The target is a glutaredoxin family protein from Gammaproteobacteria. The site spans a helical surface, the neighbouring strand edge and the loops around them, and the binder is a nanobody.

Target sequence: MTRRVAKLYVTDDCSLCDIALDMLIRSKVMSGVVLTTVDVALDDDLFTTYGDLIPVLAYAGNTMNWPFTMTDIESFIAQSEKRS

Starting nanobody: QVQLVESGGGLVQTGGSLRLSCAASGRTSEIKSVGWFRQAPGKEREFVSSIRWSGGRTFYANSVKGRFTISRDNAKNTVYLQMNSLKAEDTAVYYCAASTDENVIIINRDGVDYWGQGTQVTVSS

Co-folded model of the target and the binder:
């Protein structure tokens, strides 16, 4: 089966990114989803797109910007599964 | 190949402590993170804790936060899980896990590339 991968767009030393990571660790909906991080500071296009929006959760071609709650994560993953 | 061998399991009373070890061998330079999972009879294997090789950043399942501490011995390719204030619900086979992908955060079994064989922890009243 195709590996399901979520990306969290972040930078180093980002306290909001740390909060988002803790939420993802606690979210049962992430079962079956590999979590990765992408450092936006390493790519000019990514920094332009996401630098003021981080942390940004990306999955199945969709994105969700901060702020979000654990309920928002659950809805985002479930809805992205249906639309992908 | 990477091999992971767990040790330190056993029988302990509620409220007690145990220290698990995971010794890595083989192509250990490929390891980017190590974690602990556990599996109770009739349940799915669940995430307990993980540590990144670079920077030493740690992650914990909510059920063990404040009671368990993951750490790494820089010199020995060994990761430890210090388990304090043990409860009956902590009874399980504990597995060491490793990822070789520097971008992956081990928070579930889908991020794992290598598994150990497991060590039994039994917590009795």

Residues are numbered sequentially along each chain, not by an antibody scheme. At the start, the nanobody's CDR3 loop runs along the target's strand from Val34 to Thr37, while CDR2 and the framework face the helix carrying Asp18, Asp22 and Ile25.

All structures and outcomes here come from computation, with no experimental measurement. Each step edits the nanobody and is compared with the reference, the best design so far.

## Step 1: positions 59 and 111

Phenylalanine 59 to isoleucine in CDR2 comes with glycine 111 to aspartate in CDR3. Phe59 rests on the target's Ile25, and Gly111 grazes its Val34. Computed binding drops sharply, and the model cannot place the variant reliably. Either a lost aromatic contact or a charge beside the hydrophobic Val34 could be responsible.

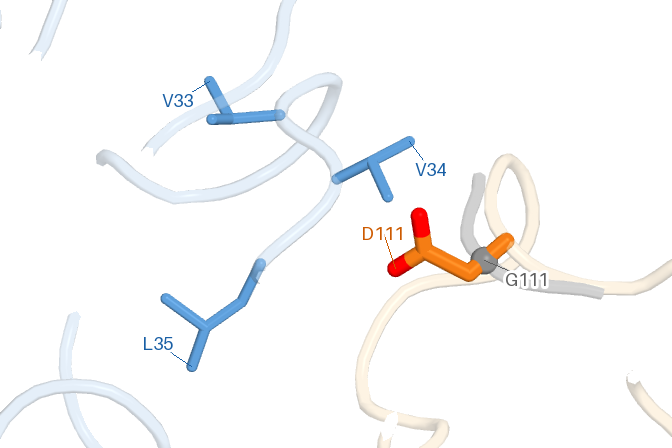
Glycine 111 to aspartate, overlaid on the earlier pose near the target's Val33, Val34 and Leu35, with the old residue gray, the new orange and the target blue. Here and below, any dashes link polar atoms that lie close in one sampled model; the discussion ignores those that don't recur across predictions.

## Step 2: positions 107 and 111

In CDR3, the edits are isoleucine 107 to valine and glycine 111 to phenylalanine. Ile107 sits against the target's Ile25, Met30 and Leu35, with Gly111 beside Val34. By the model, this variant is far less likely to bind, and its pose is uncertain. Valine may underfill the hydrophobic patch, or position 111 may have little room for a side chain.

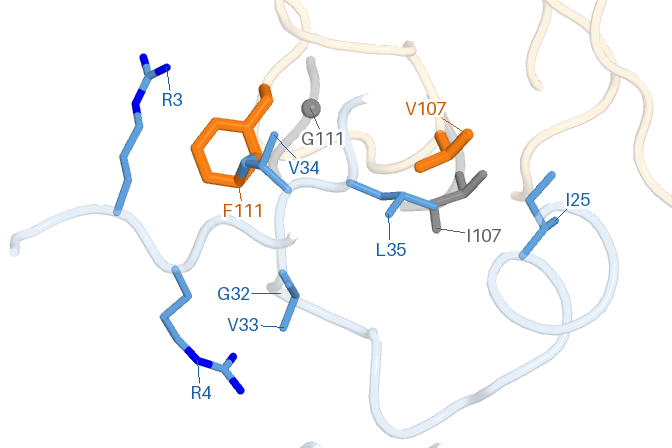
Isoleucine 107 to valine and glycine 111 to phenylalanine, near the target's Ile25, Val34 and Leu35.

## Step 3: positions 101 and 108

Aspartate 101 to glutamine and asparagine 108 to methionine both alter CDR3. Asp101 forms a salt bridge with the target's Arg3, and Asn108 hydrogen-bonds to the backbone of Met30 and Val33. Computed binding goes down steeply, with no dependable pose. Glutamine lacks the charge and methionine cannot donate side-chain hydrogen bonds, so either loss might matter.

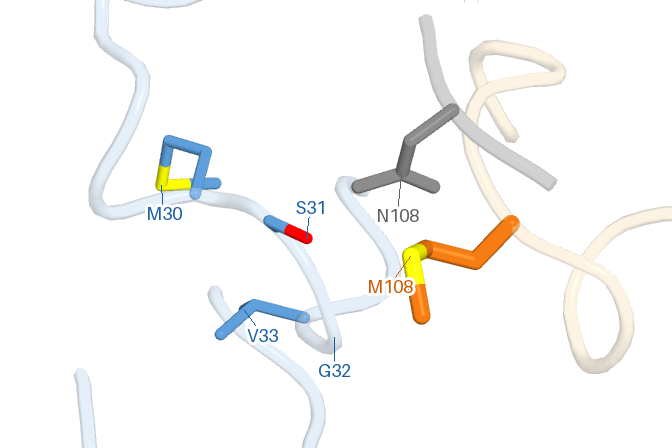
Asparagine 108 to methionine, overlaid on the earlier pose beside the target's Met30 to Val33.

## Step 4: position 107

Isoleucine 107 to phenylalanine changes the residue facing the target's Ile25, Met30 and Leu35. The design becomes far more likely to bind, by the model, and is the new reference. The ring contacts Leu21, Ile25, Leu35, Thr36 and Thr37. Its broad, nonpolar surface probably fills the space between helix and strand better than isoleucine does.

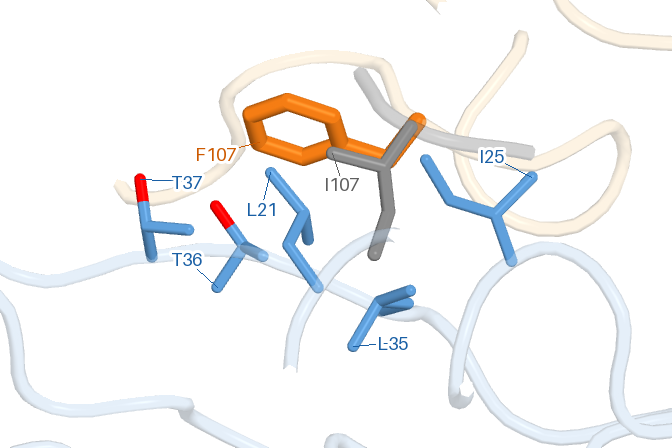
Isoleucine 107 to phenylalanine, with the old binder overlaid on the new pose, among the target's Leu21, Ile25 and Leu35 to Thr37.

## Step 5: positions 53 and 104

Tryptophan 53 to glycine in CDR2 accompanies valine 104 to threonine in CDR3. Trp53 has no lasting target contact, while Val104 leans on the target's Val34. Computed binding goes up, and both edits join the reference.

Gly53 also stays clear of the target, and Thr104 only brushes Val34, Leu35 and Thr36. Elsewhere, the nanobody's Tyr60 gains a backbone hydrogen bond to Arg26, and its Ile105 reaches Leu21. The edited residues' own contacts do not explain the gain, which may come from the loops settling differently.

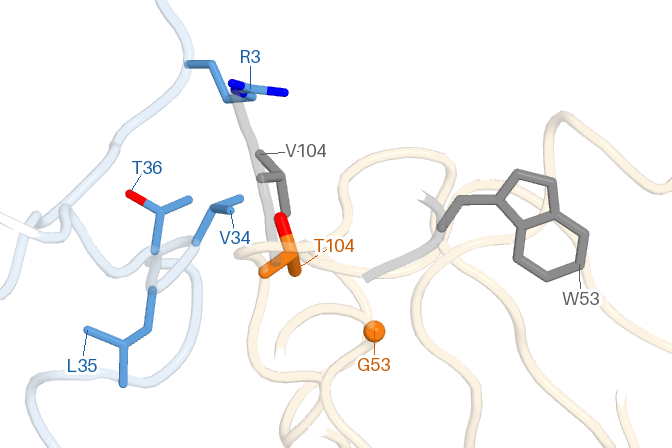
Valine 104 to threonine and tryptophan 53 to glycine, with the target's Arg3 and Val34 to Thr36.

## Step 6: positions 105 and 108

This step pairs isoleucine 105 to serine with asparagine 108 to isoleucine. Ile105 contacts the target's Leu21, Leu35 and Thr37 and shares a backbone hydrogen bond with Leu35, while Asn108 holds the backbone of Met30 and Val33. Computed binding falls a long way, and no trustworthy pose emerges. Each edit plausibly mismatches its surroundings, putting a polar group by hydrophobic residues and a hydrophobic group by polar backbone.

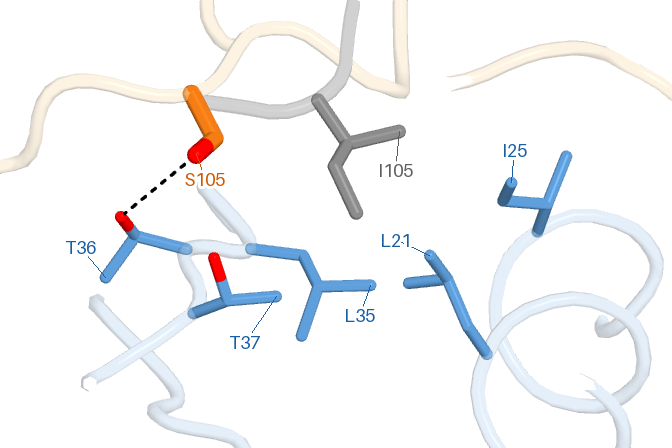
Isoleucine 105 to serine, near the target's Leu21, Ile25, Leu35 and Thr37.

## Step 7: positions 52 and 105

Arginine 52 to leucine in CDR2 comes with isoleucine 105 to valine. Arg52 hydrogen-bonds to the target's Thr37, and Ile105 lies against Leu21, Leu35 and Thr37. The model finds this design more likely to bind, making it the reference.

Leu52 rests against Thr37, and Val105 keeps both its backbone bond and its packing with Leu35. The nanobody's Arg57 now reaches Leu21 and the backbone of Thr11, and its Lys65 forms a salt bridge with Asp22. The smaller side chains may let the surfaces fit more closely, though neither edit can be credited alone.

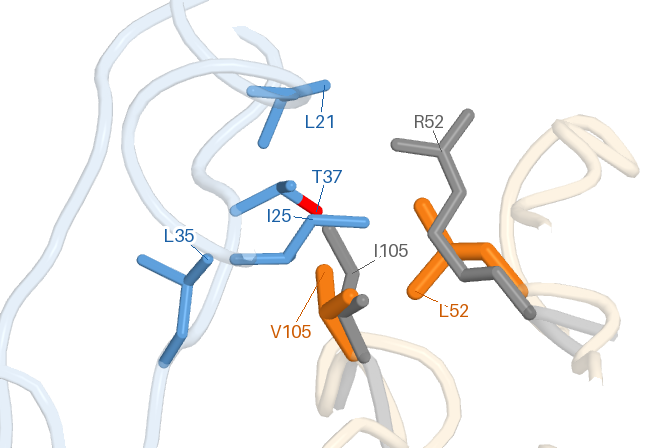
Isoleucine 105 to valine and arginine 52 to leucine, with the target's Leu21, Ile25, Leu35 and Thr37.

## Step 8: positions 57 and 103

The edits are arginine 57 to leucine in CDR2 and asparagine 103 to glutamine in CDR3. Arg57 engages the target's Thr11 backbone, Asp18 and Leu21, and Asn103 pairs backbone to backbone with Thr37. Computed binding goes down heavily. Gln103 preserves that pairing, but Leu57 merely skims Asp18 and Leu21, and the nanobody's Leu52 and Lys65 lose their partners. The missing charge opposite Asp18 is a likely cause.

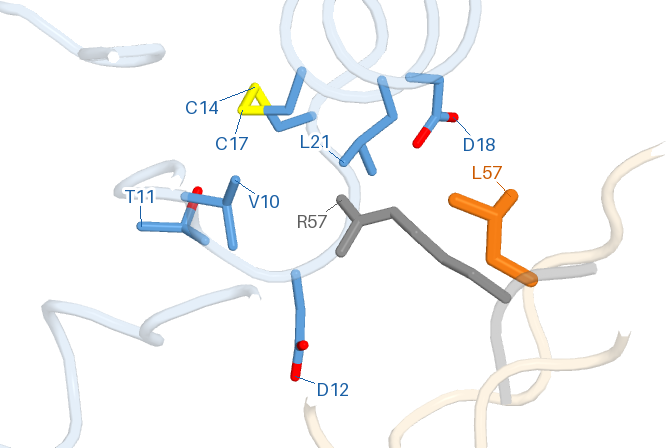
Arginine 57 to leucine, beside the target's Thr11, Asp18 and Leu21.

## Step 9: positions 57 and 107

Here arginine 57 to leucine is combined with phenylalanine 107 to isoleucine. Arg57 bridges to the target's Asp18, and in this reference Phe107 covers Ile25, Met30 and Leu35. The variant is much less likely to bind, by the model. Leu57 makes only glancing contact, and Ile107 no longer reaches Met30. Both the salt bridge and the hydrophobic filling probably contribute.

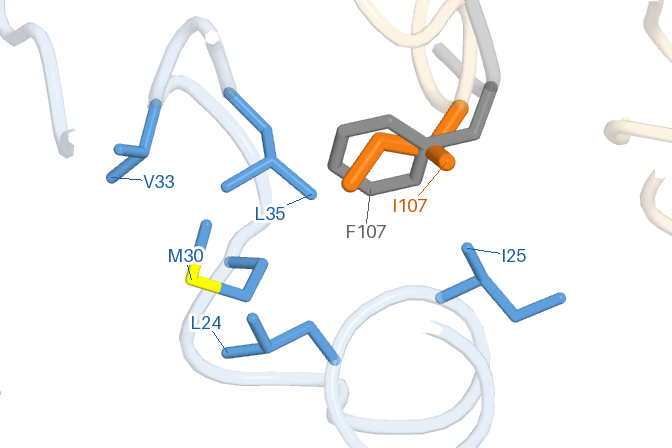
Phenylalanine 107 to isoleucine, facing the target's Ile25, Met30 and Leu35.

## Step 10: positions 57 and 108

Arginine 57 to lysine is tried with asparagine 108 to tyrosine. Both original side chains hydrogen-bond to target backbone, Arg57 at Thr11 and Asn108 at Met30 and Val33. The result is a large fall in computed binding. Lys57 retains the Asp18 salt bridge and Tyr108 lies against Met30 and Ser31, but those hydrogen bonds vanish. Preserving charge and adding bulk apparently cannot make up for them.

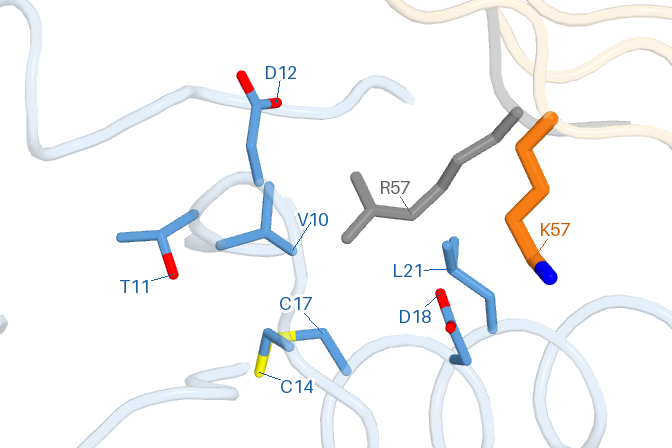
Arginine 57 to lysine, near the target's Thr11, Asp18 and Leu21.

## Step 11: positions 104 and 113

CDR3 receives threonine 104 to tyrosine and aspartate 113 to glutamate. Thr104 lightly touches the target's Val34 to Thr36, and Asp113 has no consistent contact. Computed binding declines sharply. Tyr104 meets Val5 and Thr36, Glu113 grazes Arg3, and the pose moves: the nanobody's Arg57 leaves Thr11 and Asp18 for Asp12 and Asp39. The bulky ring may push the loop out of place.

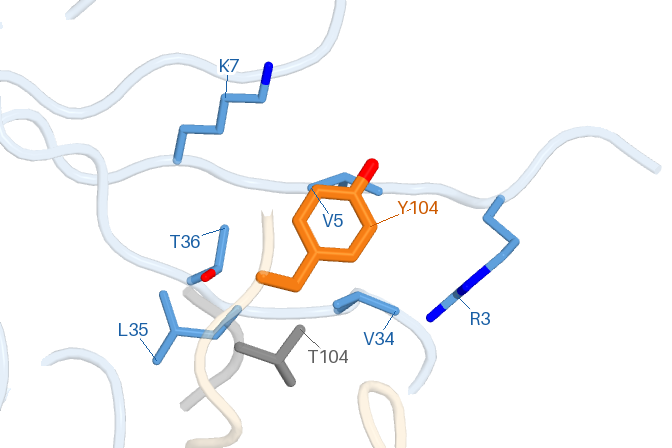
Threonine 104 to tyrosine, with the target's Val5 and Val34 to Thr36.

## Step 12: positions 103 and 110

Asparagine 103 to threonine comes with aspartate 110 to phenylalanine, also in CDR3. Asn103 pairs with the backbone of the target's Thr37, and Asp110 sits against Gly32. By the model, binding becomes far less likely. Thr103 loses the pairing, Phe110 spreads across Ser31 to Val34, and the nanobody shifts, again moving its Arg57 to Asp12 and Asp39. Either edit could have unseated it.

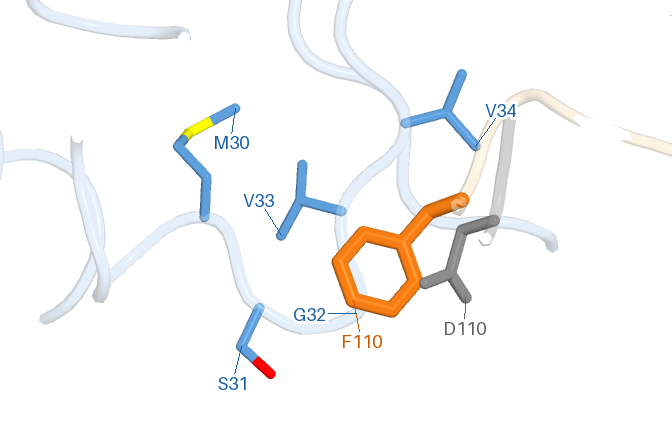
Aspartate 110 to phenylalanine, along the target's Met30 to Val34.

## Step 13: positions 107 and 110

Phenylalanine 107 to leucine is paired with aspartate 110 to threonine. Phe107 contacts the target's Ile25, Met30 and Leu35, and Asp110 its Gly32. Computed binding goes down by a wide margin. Thr110 adds a hydrogen bond to the Ser31 backbone, but Leu107 touches only Leu35 and Thr36. Letting go of the helix may outweigh the new loop contacts.

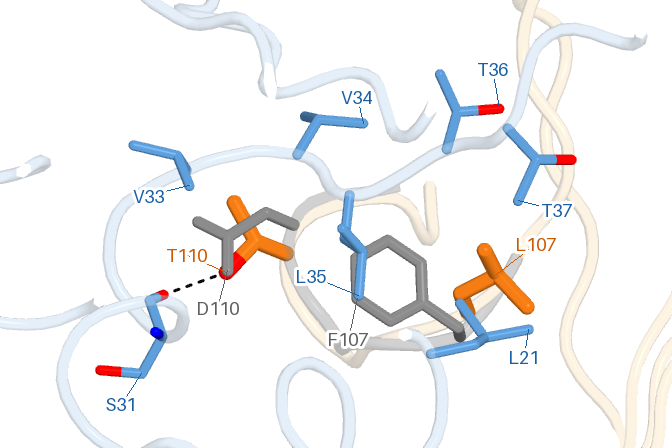
Phenylalanine 107 to leucine and aspartate 110 to threonine, with the old binder overlaid on the new pose, near the target's Ser31, Leu35 and Thr36.

## Step 14: positions 52 and 107

Leucine 52 to arginine and phenylalanine 107 to isoleucine restore starting residues. Leu52 touches the target's Thr37, and Phe107 its Ile25, Met30 and Leu35. The model rates this variant much less likely to bind. Arg52 hydrogen-bonds to Thr37 and Ile107 keeps the ring's partners, yet the nanobody's Arg57 loses Thr11 and Leu21. Touching the same residues, it seems, need not mean fitting them equally well.

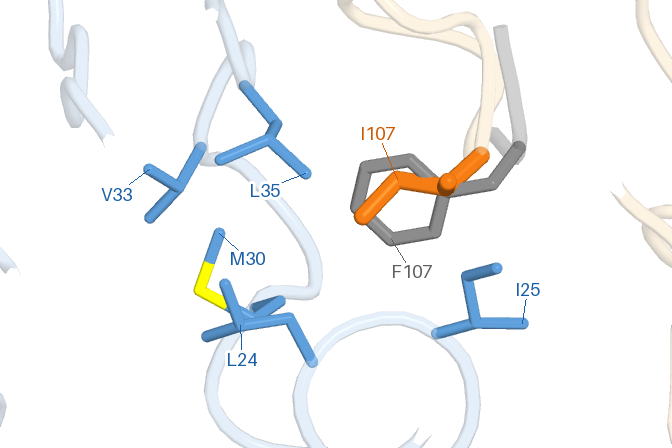
Phenylalanine 107 to isoleucine, beside the target's Ile25, Met30 and Leu35.

## Step 15: position 108

Asparagine 108 to leucine replaces the amide that bonds to the target's backbone at Met30 and Val33. Computed binding drops steeply. Leu108 contacts Ile25, Met30 and Leu35 instead, and the pose shifts, pulling the nanobody's Arg57 off Thr11 and Asp18. Since leucine is close to asparagine in size, this lone edit suggests that the hydrogen bonds hold the loop in position.

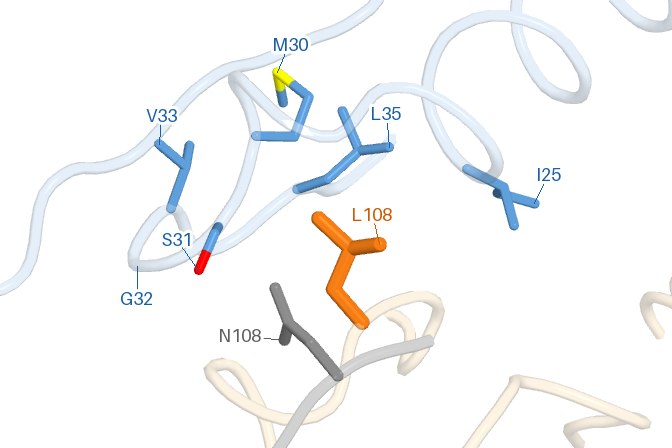
Asparagine 108 to leucine, among the target's Ile25, Met30, Val33 and Leu35.

## Step 16: positions 105 and 107

The edits are valine 105 to leucine and phenylalanine 107 to valine. Both original residues touch the target's Leu35, and Phe107 also reaches Ile25 and Met30. This design is far less likely to bind, according to the model. Leu105 keeps its backbone bond to Leu35 and adds Thr36, but Val107 retains only Ile25. Extra bulk at 105 probably cannot replace the ring.

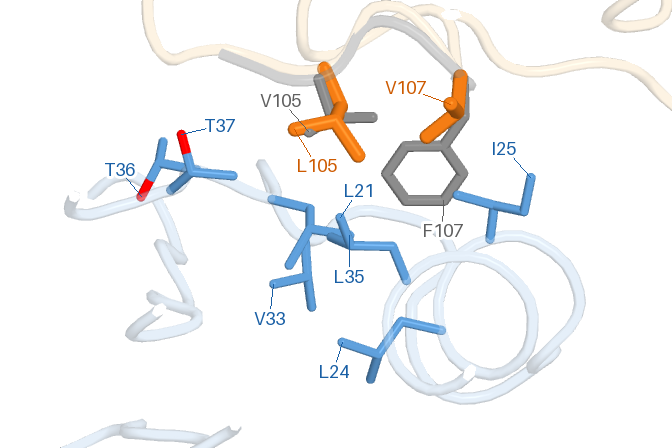
Valine 105 to leucine and phenylalanine 107 to valine, near the target's Ile25, Leu35 and Thr36.

## Step 17: positions 52 and 104

Leucine 52 to asparagine accompanies threonine 104 to glutamine. Leu52 rests on the target's Thr37, while Thr104 brushes Val34 to Thr36. Computed binding goes down greatly. Asn52 makes no lasting contact, and Gln104 just grazes Arg3, Val34 and Thr36. Lost packing at Thr37 may contribute, but these modest changes do not fully explain the drop.

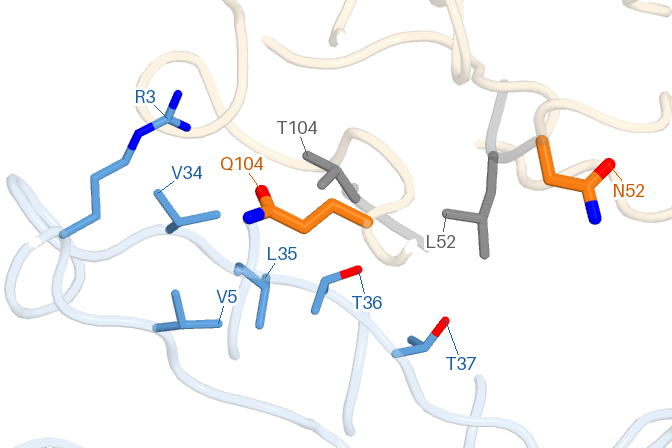
Threonine 104 to glutamine and leucine 52 to asparagine, with the target's Arg3 and Val34 to Thr37.

## Step 18: position 110

Aspartate 110 to phenylalanine is now made alone, at the residue touching the target's Gly32. Binding is much less likely, by the model. The ring covers Ser31 to Val34, but the pose moves as in step 12, and the nanobody's Leu52 and Arg57 lose their hold on Thr37, Thr11 and Asp18. This edit is therefore enough to displace the binder, probably because the ring cannot fit in the original arrangement.

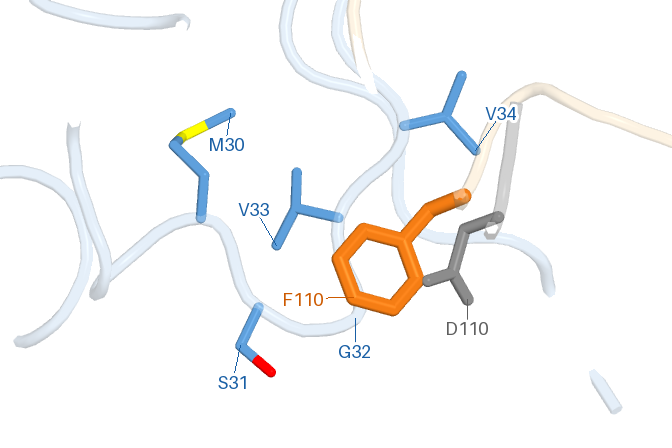
Aspartate 110 to phenylalanine, facing the target's Ser31 to Val34.

## What this target wants

The best design is the reference from step 7, carrying Leu52, Gly53, Thr104, Val105 and Phe107. By the model, it is far more likely to bind than the starting nanobody, and its interface is confidently predicted.

Final nanobody: QVQLVESGGGLVQTGGSLRLSCAASGRTSEIKSVGWFRQAPGKEREFVSSILGSGGRTFYANSVKGRFTISRDNAKNTVYLQMNSLKAEDTAVYYCAASTDENTVIFNRDGVDYWGQGTQVTVSS

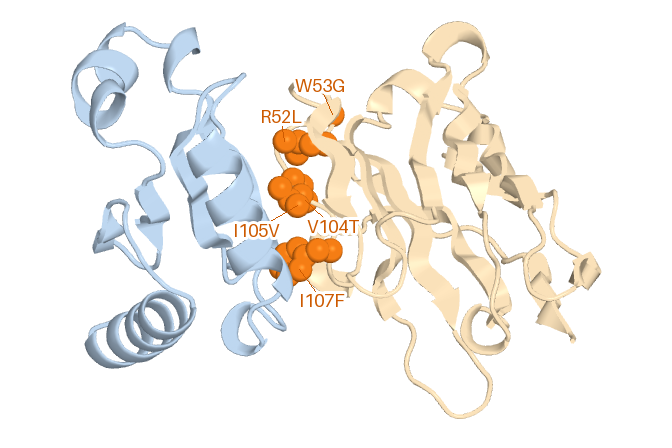
The final complex, with the target pale blue, the binder pale orange and side chains that differ from the start as orange spheres.

The predictions favor an aromatic ring at nanobody position 107, filling the target's hydrophobic patch of Ile25, Met30 and Leu35. It is the only improvement isolated to one edit. Around it, they favor CDR3 pairing with the target strand through the backbones of Asn103 and Val105, and an asparagine at 108 bonding to the backbone of the target's Met30 and Val33.

On the helix side, the favored design keeps Arg57 against the target's Asp18 and Thr11, Phe59 over Leu21 and Ile25, and Lys65 opposite Asp22. Leucine at 52, glycine at 53 and compact residues at 104 and 105 also fare well, though the evidence comes from paired edits.

The predictions argue against shrinking 107, replacing the amide at 108 or putting phenylalanine at 110, and less directly against changing Arg57 or enlarging 104. New local contacts do not raise computed binding here when they come at the cost of the overall pose.